The target was a bacterial HPt domain-containing protein, possibly a single domain of it: MNFKESAENLGLEEDEYLELIDLFVEVGKTDLDKLQSGIDDENAEEVAKAAHSLKGASGNLGLMEFFQIAKKIEEKGRNGQLEGTAEATRALKERLKAVAEFSRSA

The starting nanobody (VHH), numbered sequentially along its chain, was: QVKLEESGGGLVQAGGSLRLSCAASGRTFSIRFMGWFRQTPGKERELVAAILWRTGATHYADSVKGRFTISRDNAKSTVYLQMNSLKPEDTAVYYCAAKVPRSDSHYWGPGTQVTVSS

A model of the two together, with the target as the first chain:
């Protein structure tokens, strides 16, 4: 992750980008909880919806590893194919923690 | 070293309005965002609305979009939550929060009860 480069690519000061990152972390916790609930309930529509939100937010911030994982989960949810989504969601939780840690260190 | 003081909670009939206030003091120039969370018994705190400190951009939970408005008064370091068209489902303790750099956790206010009767 290179927050300074990402901020420059978006035409933002680093402080402005970090505000968006901190909000992303907060909103992302909520969306990951919804995603996990959808998986637990075997609700593919809920899985796709939560993953879509995570994909959009991460893509707008240039968080491309997060984006690619979220995109995959969204596609699986839209197809009703939830195998592997629990593992992918765990990976997203780990990456959200890493984003939060990078923001804290900045 | 940010202190948050909330006000404005109370009892209101469904369809009514309330305005919550949160005054921030201390090192407020370091705030990344301020916002409102709410919590019902047995559930985790839920983000309701946030306002980014530098950009002024706002975010709302889907359940409150179009009914709640977050705003701030820069001169007073105060954030407001205007809550219109209140529903019984909005009943909760509302907490003001501030996110600052280099912290895992938010600064939190003590919370204010909002009760919406049918």
């Amino acid at each position: 992750m290179n927050f300074k480069e990402s901020a420059e690519n978006l035409g933002l000061e680093e402080d402005e980008y970090l505000e968006l990152i901190d909000l992303f972390v907060e909103v992302g916790k909520t969306d990951l909880d919804k995603l996990q609930s959808g998986i637990d309930d075997e609700n593919a529509e809920e899985v796709a919806k939560a993953a879509h939100s995570l994909k959009g937010a991460s893509g707008n911030l240039g968080l491309m590893e997060f984006f690619q994982i979220a995109k995959k989960i969204e596609e699986k949810g839209r197809n009703g194919q939830l195998e592997g989504t629990a593992e992918a969601t765990r990976a997203l939780k780990e990456r959200l923690k890493a984003v939060a840690e990078f923001s804290r260190s900045a | 070293q940010v202190k948050l003081e909330e006000s404005g909670g109370g009892l209101v009939q469904a369809g009514g309005s309330l305005r919550l206030s949160c005054a921030a003091s201390g090192r407020t120039f370091s705030i990344r965002f301020m916002g409102w969370f709410r919590q019902t018994p047995g559930k985790e705190r839920e983000l309701v609305a946030a306002i980014l400190w530098r950009t002024g951009a706002t975010h709302y939970a889907d359940s409150v979009k179009g009914r709640f408005t977050i705003s701030r008064d820069n001169a007073k370091s105060t954030v407001y939550l205007q809550m219109n068209s209140l529903k019984p489902e909005d009943t909760a303790v509302y907490y003001c929060a501030a996110k600052v750099p280099r912290s895992d956790s938010h600064y939190w206010g003590p919370g204010t009860q909002v009760t919406v009767s049918s």

Nothing was measured in the laboratory, and all structures and effects on binding are computed predictions.

The first candidate, R32Y, was annotated as probably a much worse binder. In CDR1, Arg32 had lain against the target's Leu18, Glu19 and Asp22, forming a salt bridge with Asp22 and a hydrogen bond to the target's Ser103. With tyrosine, no reliable binding arrangement emerged, plausibly because a neutral ring could not replace a positive charge on this acidic helix. The starting design remained the parent sequence.

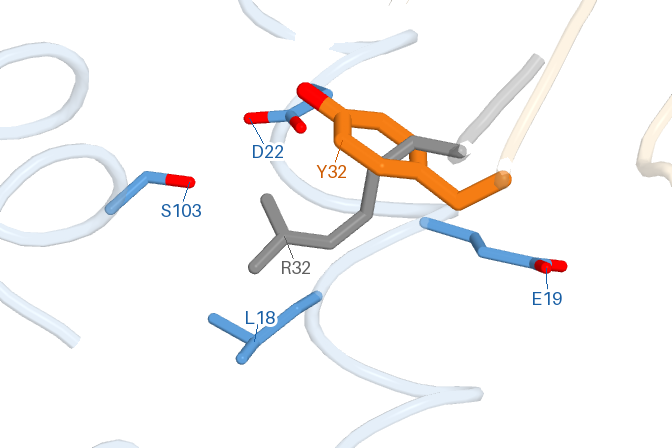
R32Y, overlaid on the earlier pose near the target's Leu18, Glu19, Asp22 and Ser103, with the old side chain gray, the new one orange and target residues blue. The close-ups each come from a single predicted structure, whose polar contacts are dashed; some don't hold up in repeat predictions, and the text doesn't count them.

The predicted effect of D104E on binding was about neutral. Asp104 in CDR3 had formed a salt bridge with the target's Arg104. The longer glutamate still touched that arginine but lost the bridge, while the binder's Glu44 came near the target's like-charged Asp33. Neither change appeared to cost much, and the edit was not kept.

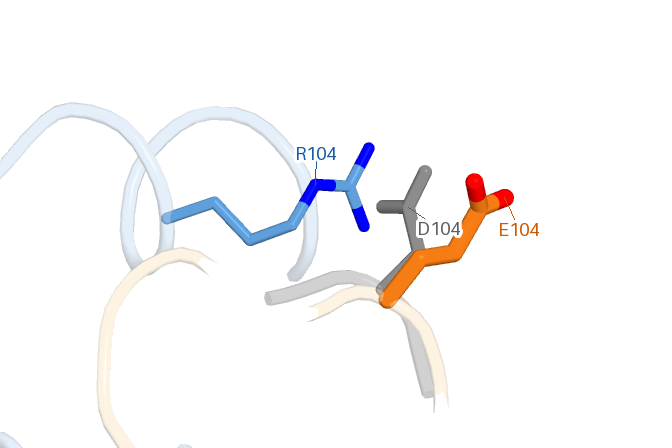
D104E beside the target's Arg104.

Introducing F33Y gave a predicted improvement in binding. Phe33 in CDR1 had rested on the target's Asp22, Leu23 and Glu26, and tyrosine kept the Asp22 and Leu23 contacts. Elsewhere, the binder's Trp53 gained a backbone hydrogen bond to the target's Glu19, while its His106 lost a hydrogen bond to Glu26. A ring with a polar tip may suit a leucine flanked by acids, though the contacts did not clearly explain the gain. This candidate became the parent sequence.

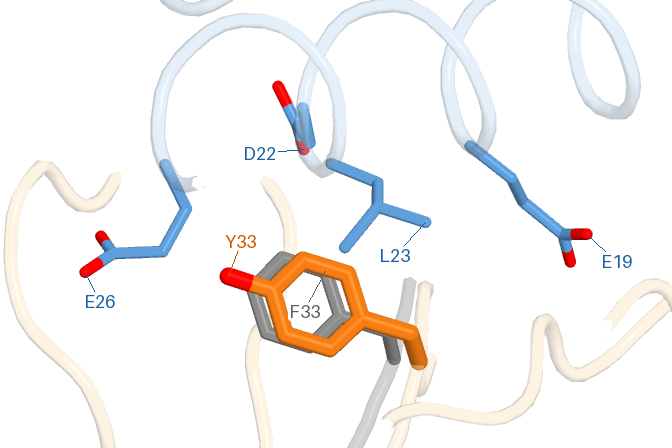
F33Y with the target's Glu19, Asp22, Leu23 and Glu26.

For R32V with Y33F, predicted affinity was severely compromised. The model could not place this candidate with confidence. Valine had neither the reach nor the charge for Arg32's salt bridge to the target's Asp22. Since phenylalanine at 33 had already supported a complex, R32V was the likelier cause, although the pair did not isolate it. Both edits were dropped.

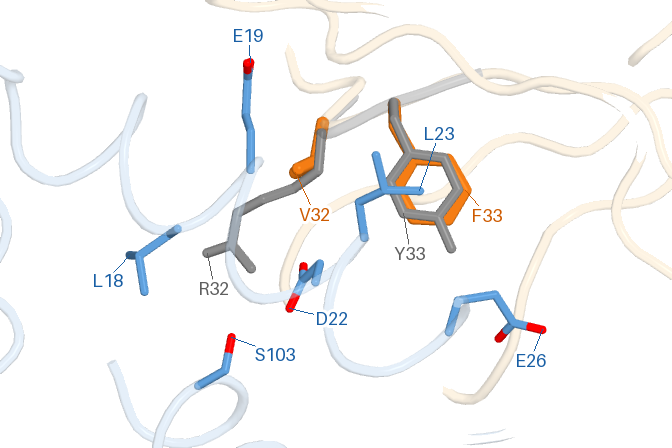
R32V and Y33F, overlaid on the earlier pose near the target's Leu18, Glu19, Asp22, Leu23 and Glu26.

R32Y with S103L rendered the binder far less potent in the prediction. The binder's Ser103, in CDR3, had only grazed the target's Arg104, whereas Arg32 had been paired with the target's Asp22. No dependable complex was found. The missing arginine could have accounted for that, leaving the effect of leucine unknown, and the parent sequence stood.

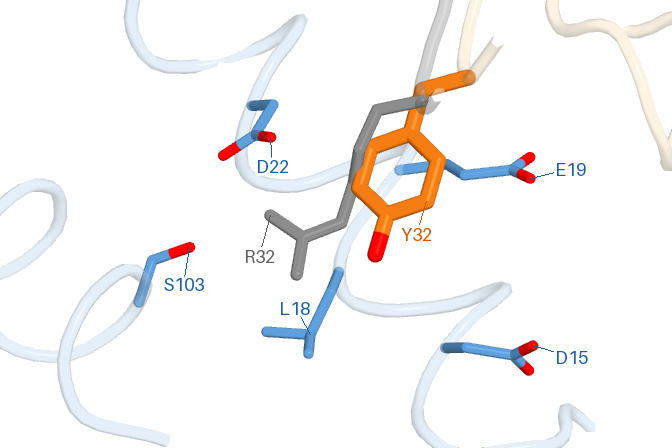
R32Y near the target's Asp15, Leu18, Glu19, Asp22 and Ser103.

R32Y alone, now on the Tyr33 background, was marked as probably a much worse binder. With Arg32 gone from the target's Leu18, Glu19 and Asp22, the placement was again uncertain. Tyrosine at 33 evidently could not make up for the loss, and the edit was discarded.

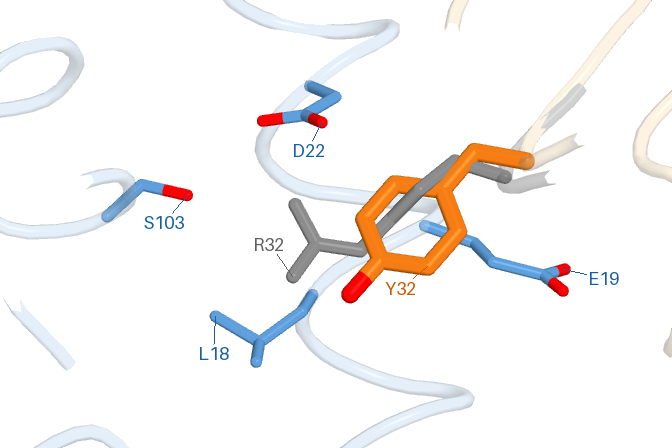
R32Y beside the target's Leu18, Glu19, Asp22 and Ser103.

The modelled effect of T55Y with H59M was strongly detrimental. In CDR2, Thr55 had touched the target's Glu16 and hydrogen-bonded through its backbone to Glu19, while His59 had covered Leu23 and Val27. The candidate had no trustworthy docked structure. Tyrosine may have been too bulky, or flexible methionine a poor substitute for the histidine ring. The two could not be separated, and neither was kept.

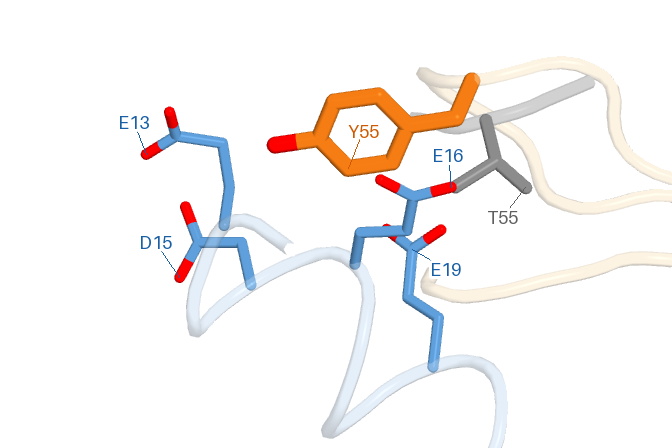
T55Y near the target's Glu13, Glu16 and Glu19.

Introducing W53S with S103E brought a computed improvement in binding. Ser53 in CDR2 preserved the backbone hydrogen bond that tryptophan had made to the target's Glu19, so that bond did not need the large ring. Glu103, like the serine before it, only brushed the target's Arg104, although their opposite charges might have helped. The binder's Lys99 lost a salt bridge to the target's Asp22. These contacts did not explain the gain or assign it to either edit, and both entered the parent sequence.

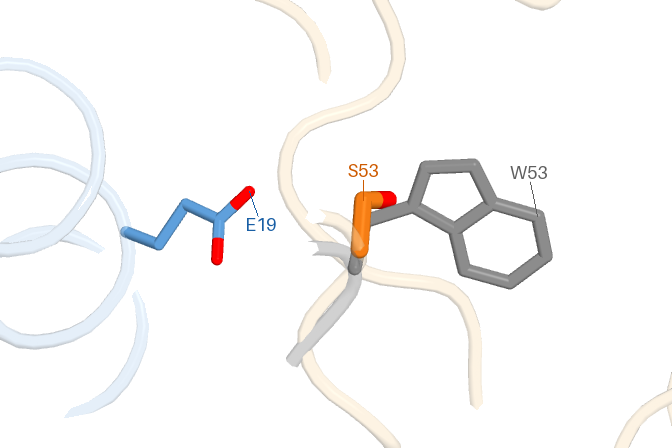
W53S beside the target's Glu19.

Predicted affinity for Y33Q fell into a much lower class. Tyr33 had pressed against the target's Asp22 and Leu23, but glutamine scarcely reached Leu23. The binder's Arg32, Lys99 and His106 also lost contacts with the target's Ser103, Asp22 and Glu26, respectively. New bonds from the binder's Arg54 to Glu16 and Thr55 to Glu19 did not compensate. A broad aromatic face seemed to support this part of the interface, so Tyr33 stayed.

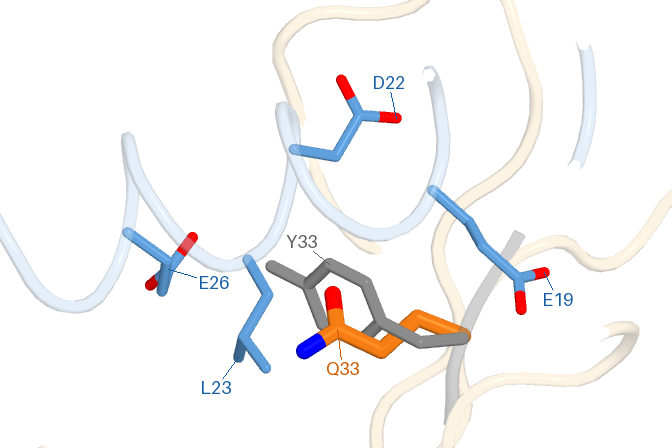
Y33Q with the target's Glu19, Asp22, Leu23 and Glu26.

R32G was predicted to leave the binder far less potent. Lacking a side chain, glycine kept only a faint contact with the target's Glu19 and gave up Leu18, Asp22 and Ser103. The binder's Arg54 and Lys99 formed salt bridges with the target's Glu19 and Asp22, and its Arg102 met the target's Arg104. Nearby positive charges apparently could not replace Arg32's combination of packing and bonding, and the edit was rejected.

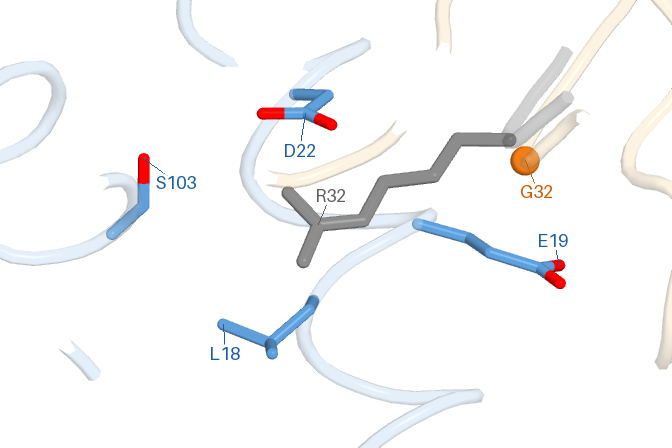
R32G near the target's Leu18, Glu19, Asp22 and Ser103.

The L52K candidate was annotated as probably binding much more weakly. Leu52 in CDR2 had nestled against the target's Glu19, Leu20 and Leu23, and with lysine the model settled on no convincing complex. Despite the acidic surroundings, this spot was largely hydrophobic, and burying a charge against the leucines was likely costly. The parent sequence kept Leu52.

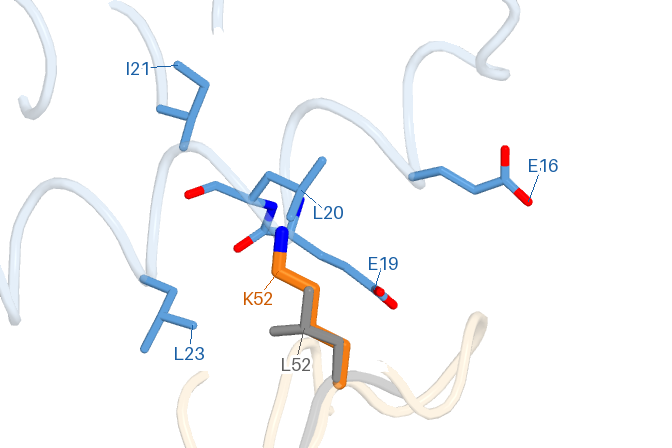
L52K, overlaid on the earlier pose near the target's Glu16, Glu19, Leu20 and Leu23.

The computed effect of L52N with T55Y was highly unfavorable. Asparagine put a polar amide where Leu52 had met the target's Leu20 and Leu23, and tyrosine added bulk where Thr55 had touched Glu16. The binder's position became uncertain. Either edit could have been responsible, and neither was carried forward.

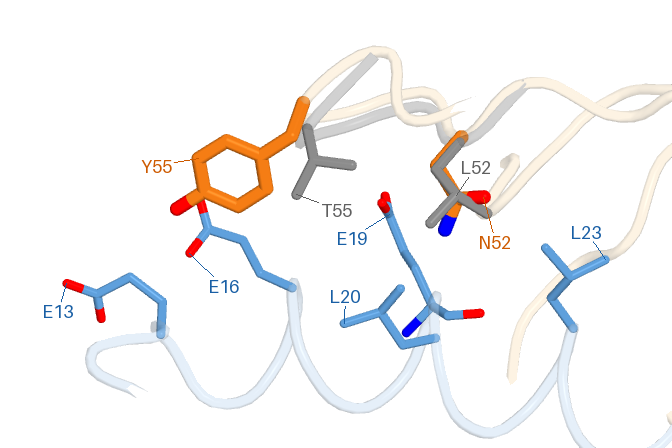
L52N and T55Y, overlaid on the earlier pose near the target's Glu16, Glu19, Leu20 and Leu23.

Introducing K99G led to a steep decline in predicted binding. Lys99 in CDR3 had leaned on the target's Asp22, and with glycine no credible pose was obtained. Even without a salt bridge in the parent sequence, lysine may have supplied useful packing and positive charge. Glycine may also have loosened the loop. The edit was set aside.

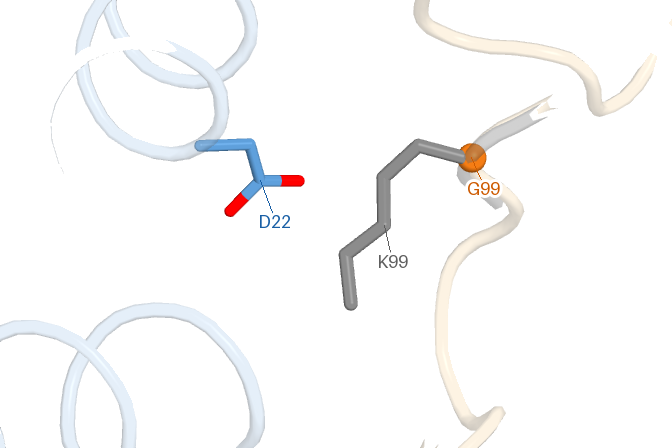
K99G, overlaid on the earlier pose beside the target's Asp22.

Expected affinity for L52F with R102G was heavily compromised. The binder adopted a different pose, in which Phe52 kept the target's Glu19 and Leu20 but exchanged Leu23 for Leu12 and Glu16. In CDR3, Arg102 had skimmed the target's Arg104, Ser105 and Ala106, whereas glycine made no lasting contact. The larger ring may not have fitted leucine's place, but a more flexible CDR3 could also have contributed. The parent sequence was unchanged.

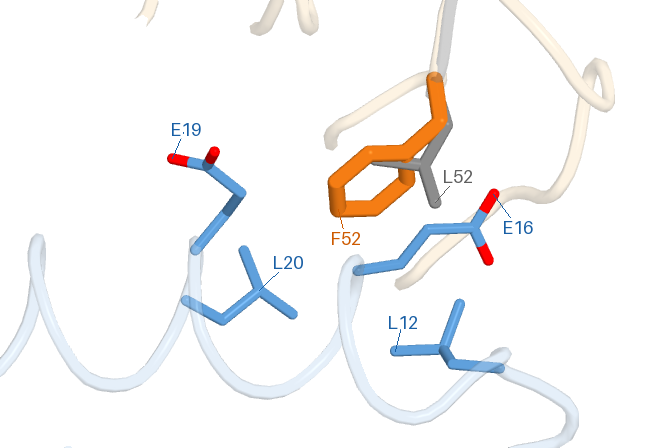
L52F with the target's Leu12, Glu16, Glu19 and Leu20, the old binder superimposed on the new pose.

K99N made the binder much less potent, according to the model. Asparagine was shorter than the lysine that had reached the target's Asp22, and it carried no charge. As with glycine, no well-defined complex resulted, which suggested that length, charge or both mattered more than simply having a polar side chain. Lys99 was retained.

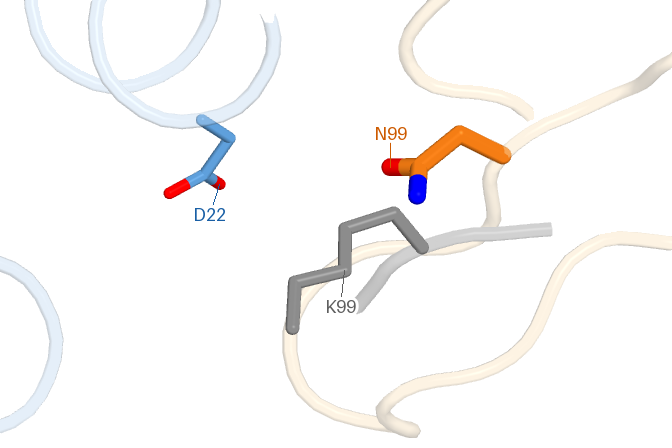
K99N beside the target's Asp22.

T55L was annotated as probably a better binder. Thr55 had touched only the target's Glu16, while leucine also reached Leu20 and made a backbone hydrogen bond to Glu19. Salt bridges appeared between the binder's Arg54 and the target's Glu16, and between the framework's Asp62 and the target's Lys34. Leucine plausibly extended the hydrophobic contact beside Leu52 and seated CDR2 more snugly. This candidate became the parent sequence.

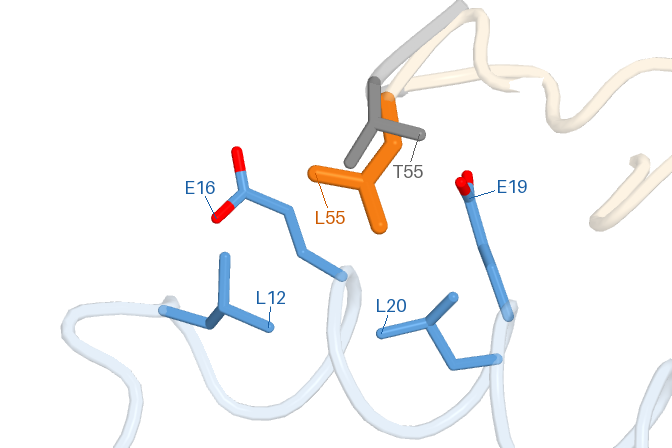
T55L with the target's Leu12, Glu16, Glu19 and Leu20.

The predicted effect of R32F on binding was severely detrimental. Phenylalanine could offer neither Arg32's salt bridge to the target's Asp22 nor its hydrogen bond to the target's Ser103, and the model found no secure placement. Together with tyrosine and glycine, this pointed to arginine's long, charged side chain as the requirement. The edit was not adopted.

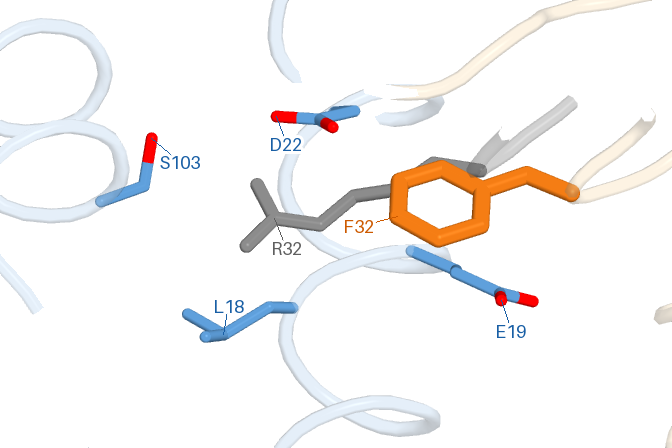
R32F near the target's Leu18, Glu19, Asp22 and Ser103.

Introducing L55I produced essentially no shift in predicted binding. Like leucine, isoleucine lay against the target's Glu16 and Leu20 and kept the backbone hydrogen bond to Glu19. Aliphatic character and size seemed to matter more here than the position of the branch. The parent sequence retained Leu55.

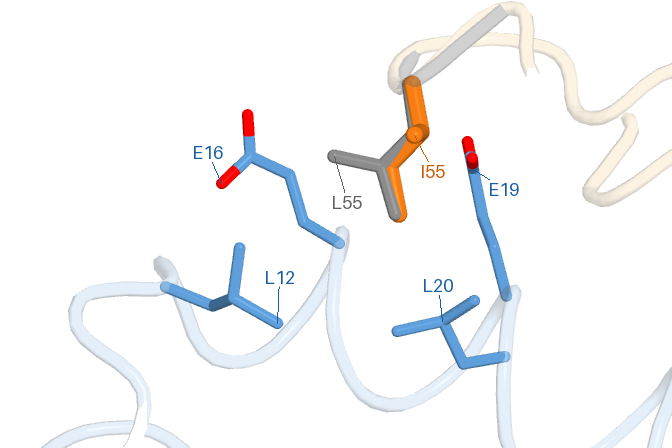
L55I with the target's Leu12, Glu16, Glu19 and Leu20.

The best design carried F33Y, W53S, T55L and S103E. It had a confidently modelled interface and was predicted to bind far better than the starting nanobody: QVKLEESGGGLVQAGGSLRLSCAASGRTFSIRYMGWFRQTPGKERELVAAILSRLGATHYADSVKGRFTISRDNAKSTVYLQMNSLKPEDTAVYYCAAKVPREDSHYWGPGTQVTVSS

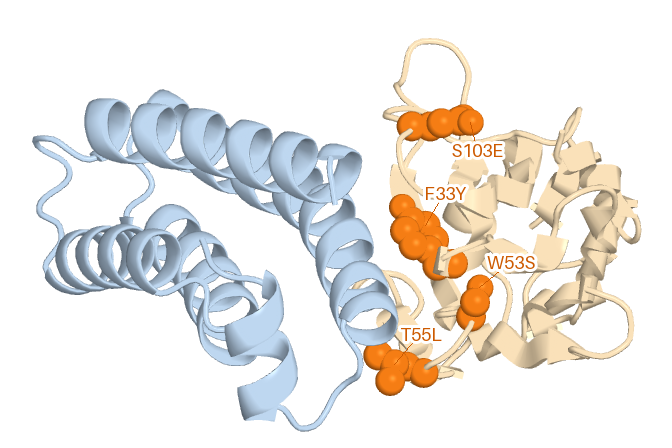
The final complex, with the target pale blue, the binder pale orange and the side chains that differ from the start as orange spheres.

Overall, the predictions favored a binder that matched both the acids and the leucines of the target's helix from Asp15 to Val27. On the charged side, they favored the binder's Arg32 and Lys99 at the target's Asp22, with Arg54 bridging to Asp15 and Glu16 and the CDR2 backbone hydrogen-bonding to Glu19. Over the target's Leu20 and Leu23, they favored leucine at binder position 52, leucine or isoleucine at 55, and an aromatic ring at 33, preferably tyrosine.

Around this core, the binder's Phe37 and His106 met the target's Glu26, His59 met Val27, and Asp62 and Asp104 paired with Lys34 and Arg104, although none was shown to be essential. Binder position 104 accepted either acid, and Ser53 and Glu103 were favored as a pair.

The predictions argued against neutral residues at binder position 32, short uncharged ones at 99, glutamine at 33 and lysine at 52. Asparagine or phenylalanine at 52, tyrosine at 55, methionine at 59 and glycine at 102 also warranted caution, though they were tried only in combination. Positive charge was favored where it could reach the target's acids, and nonpolar side chains where the binder covered its leucines.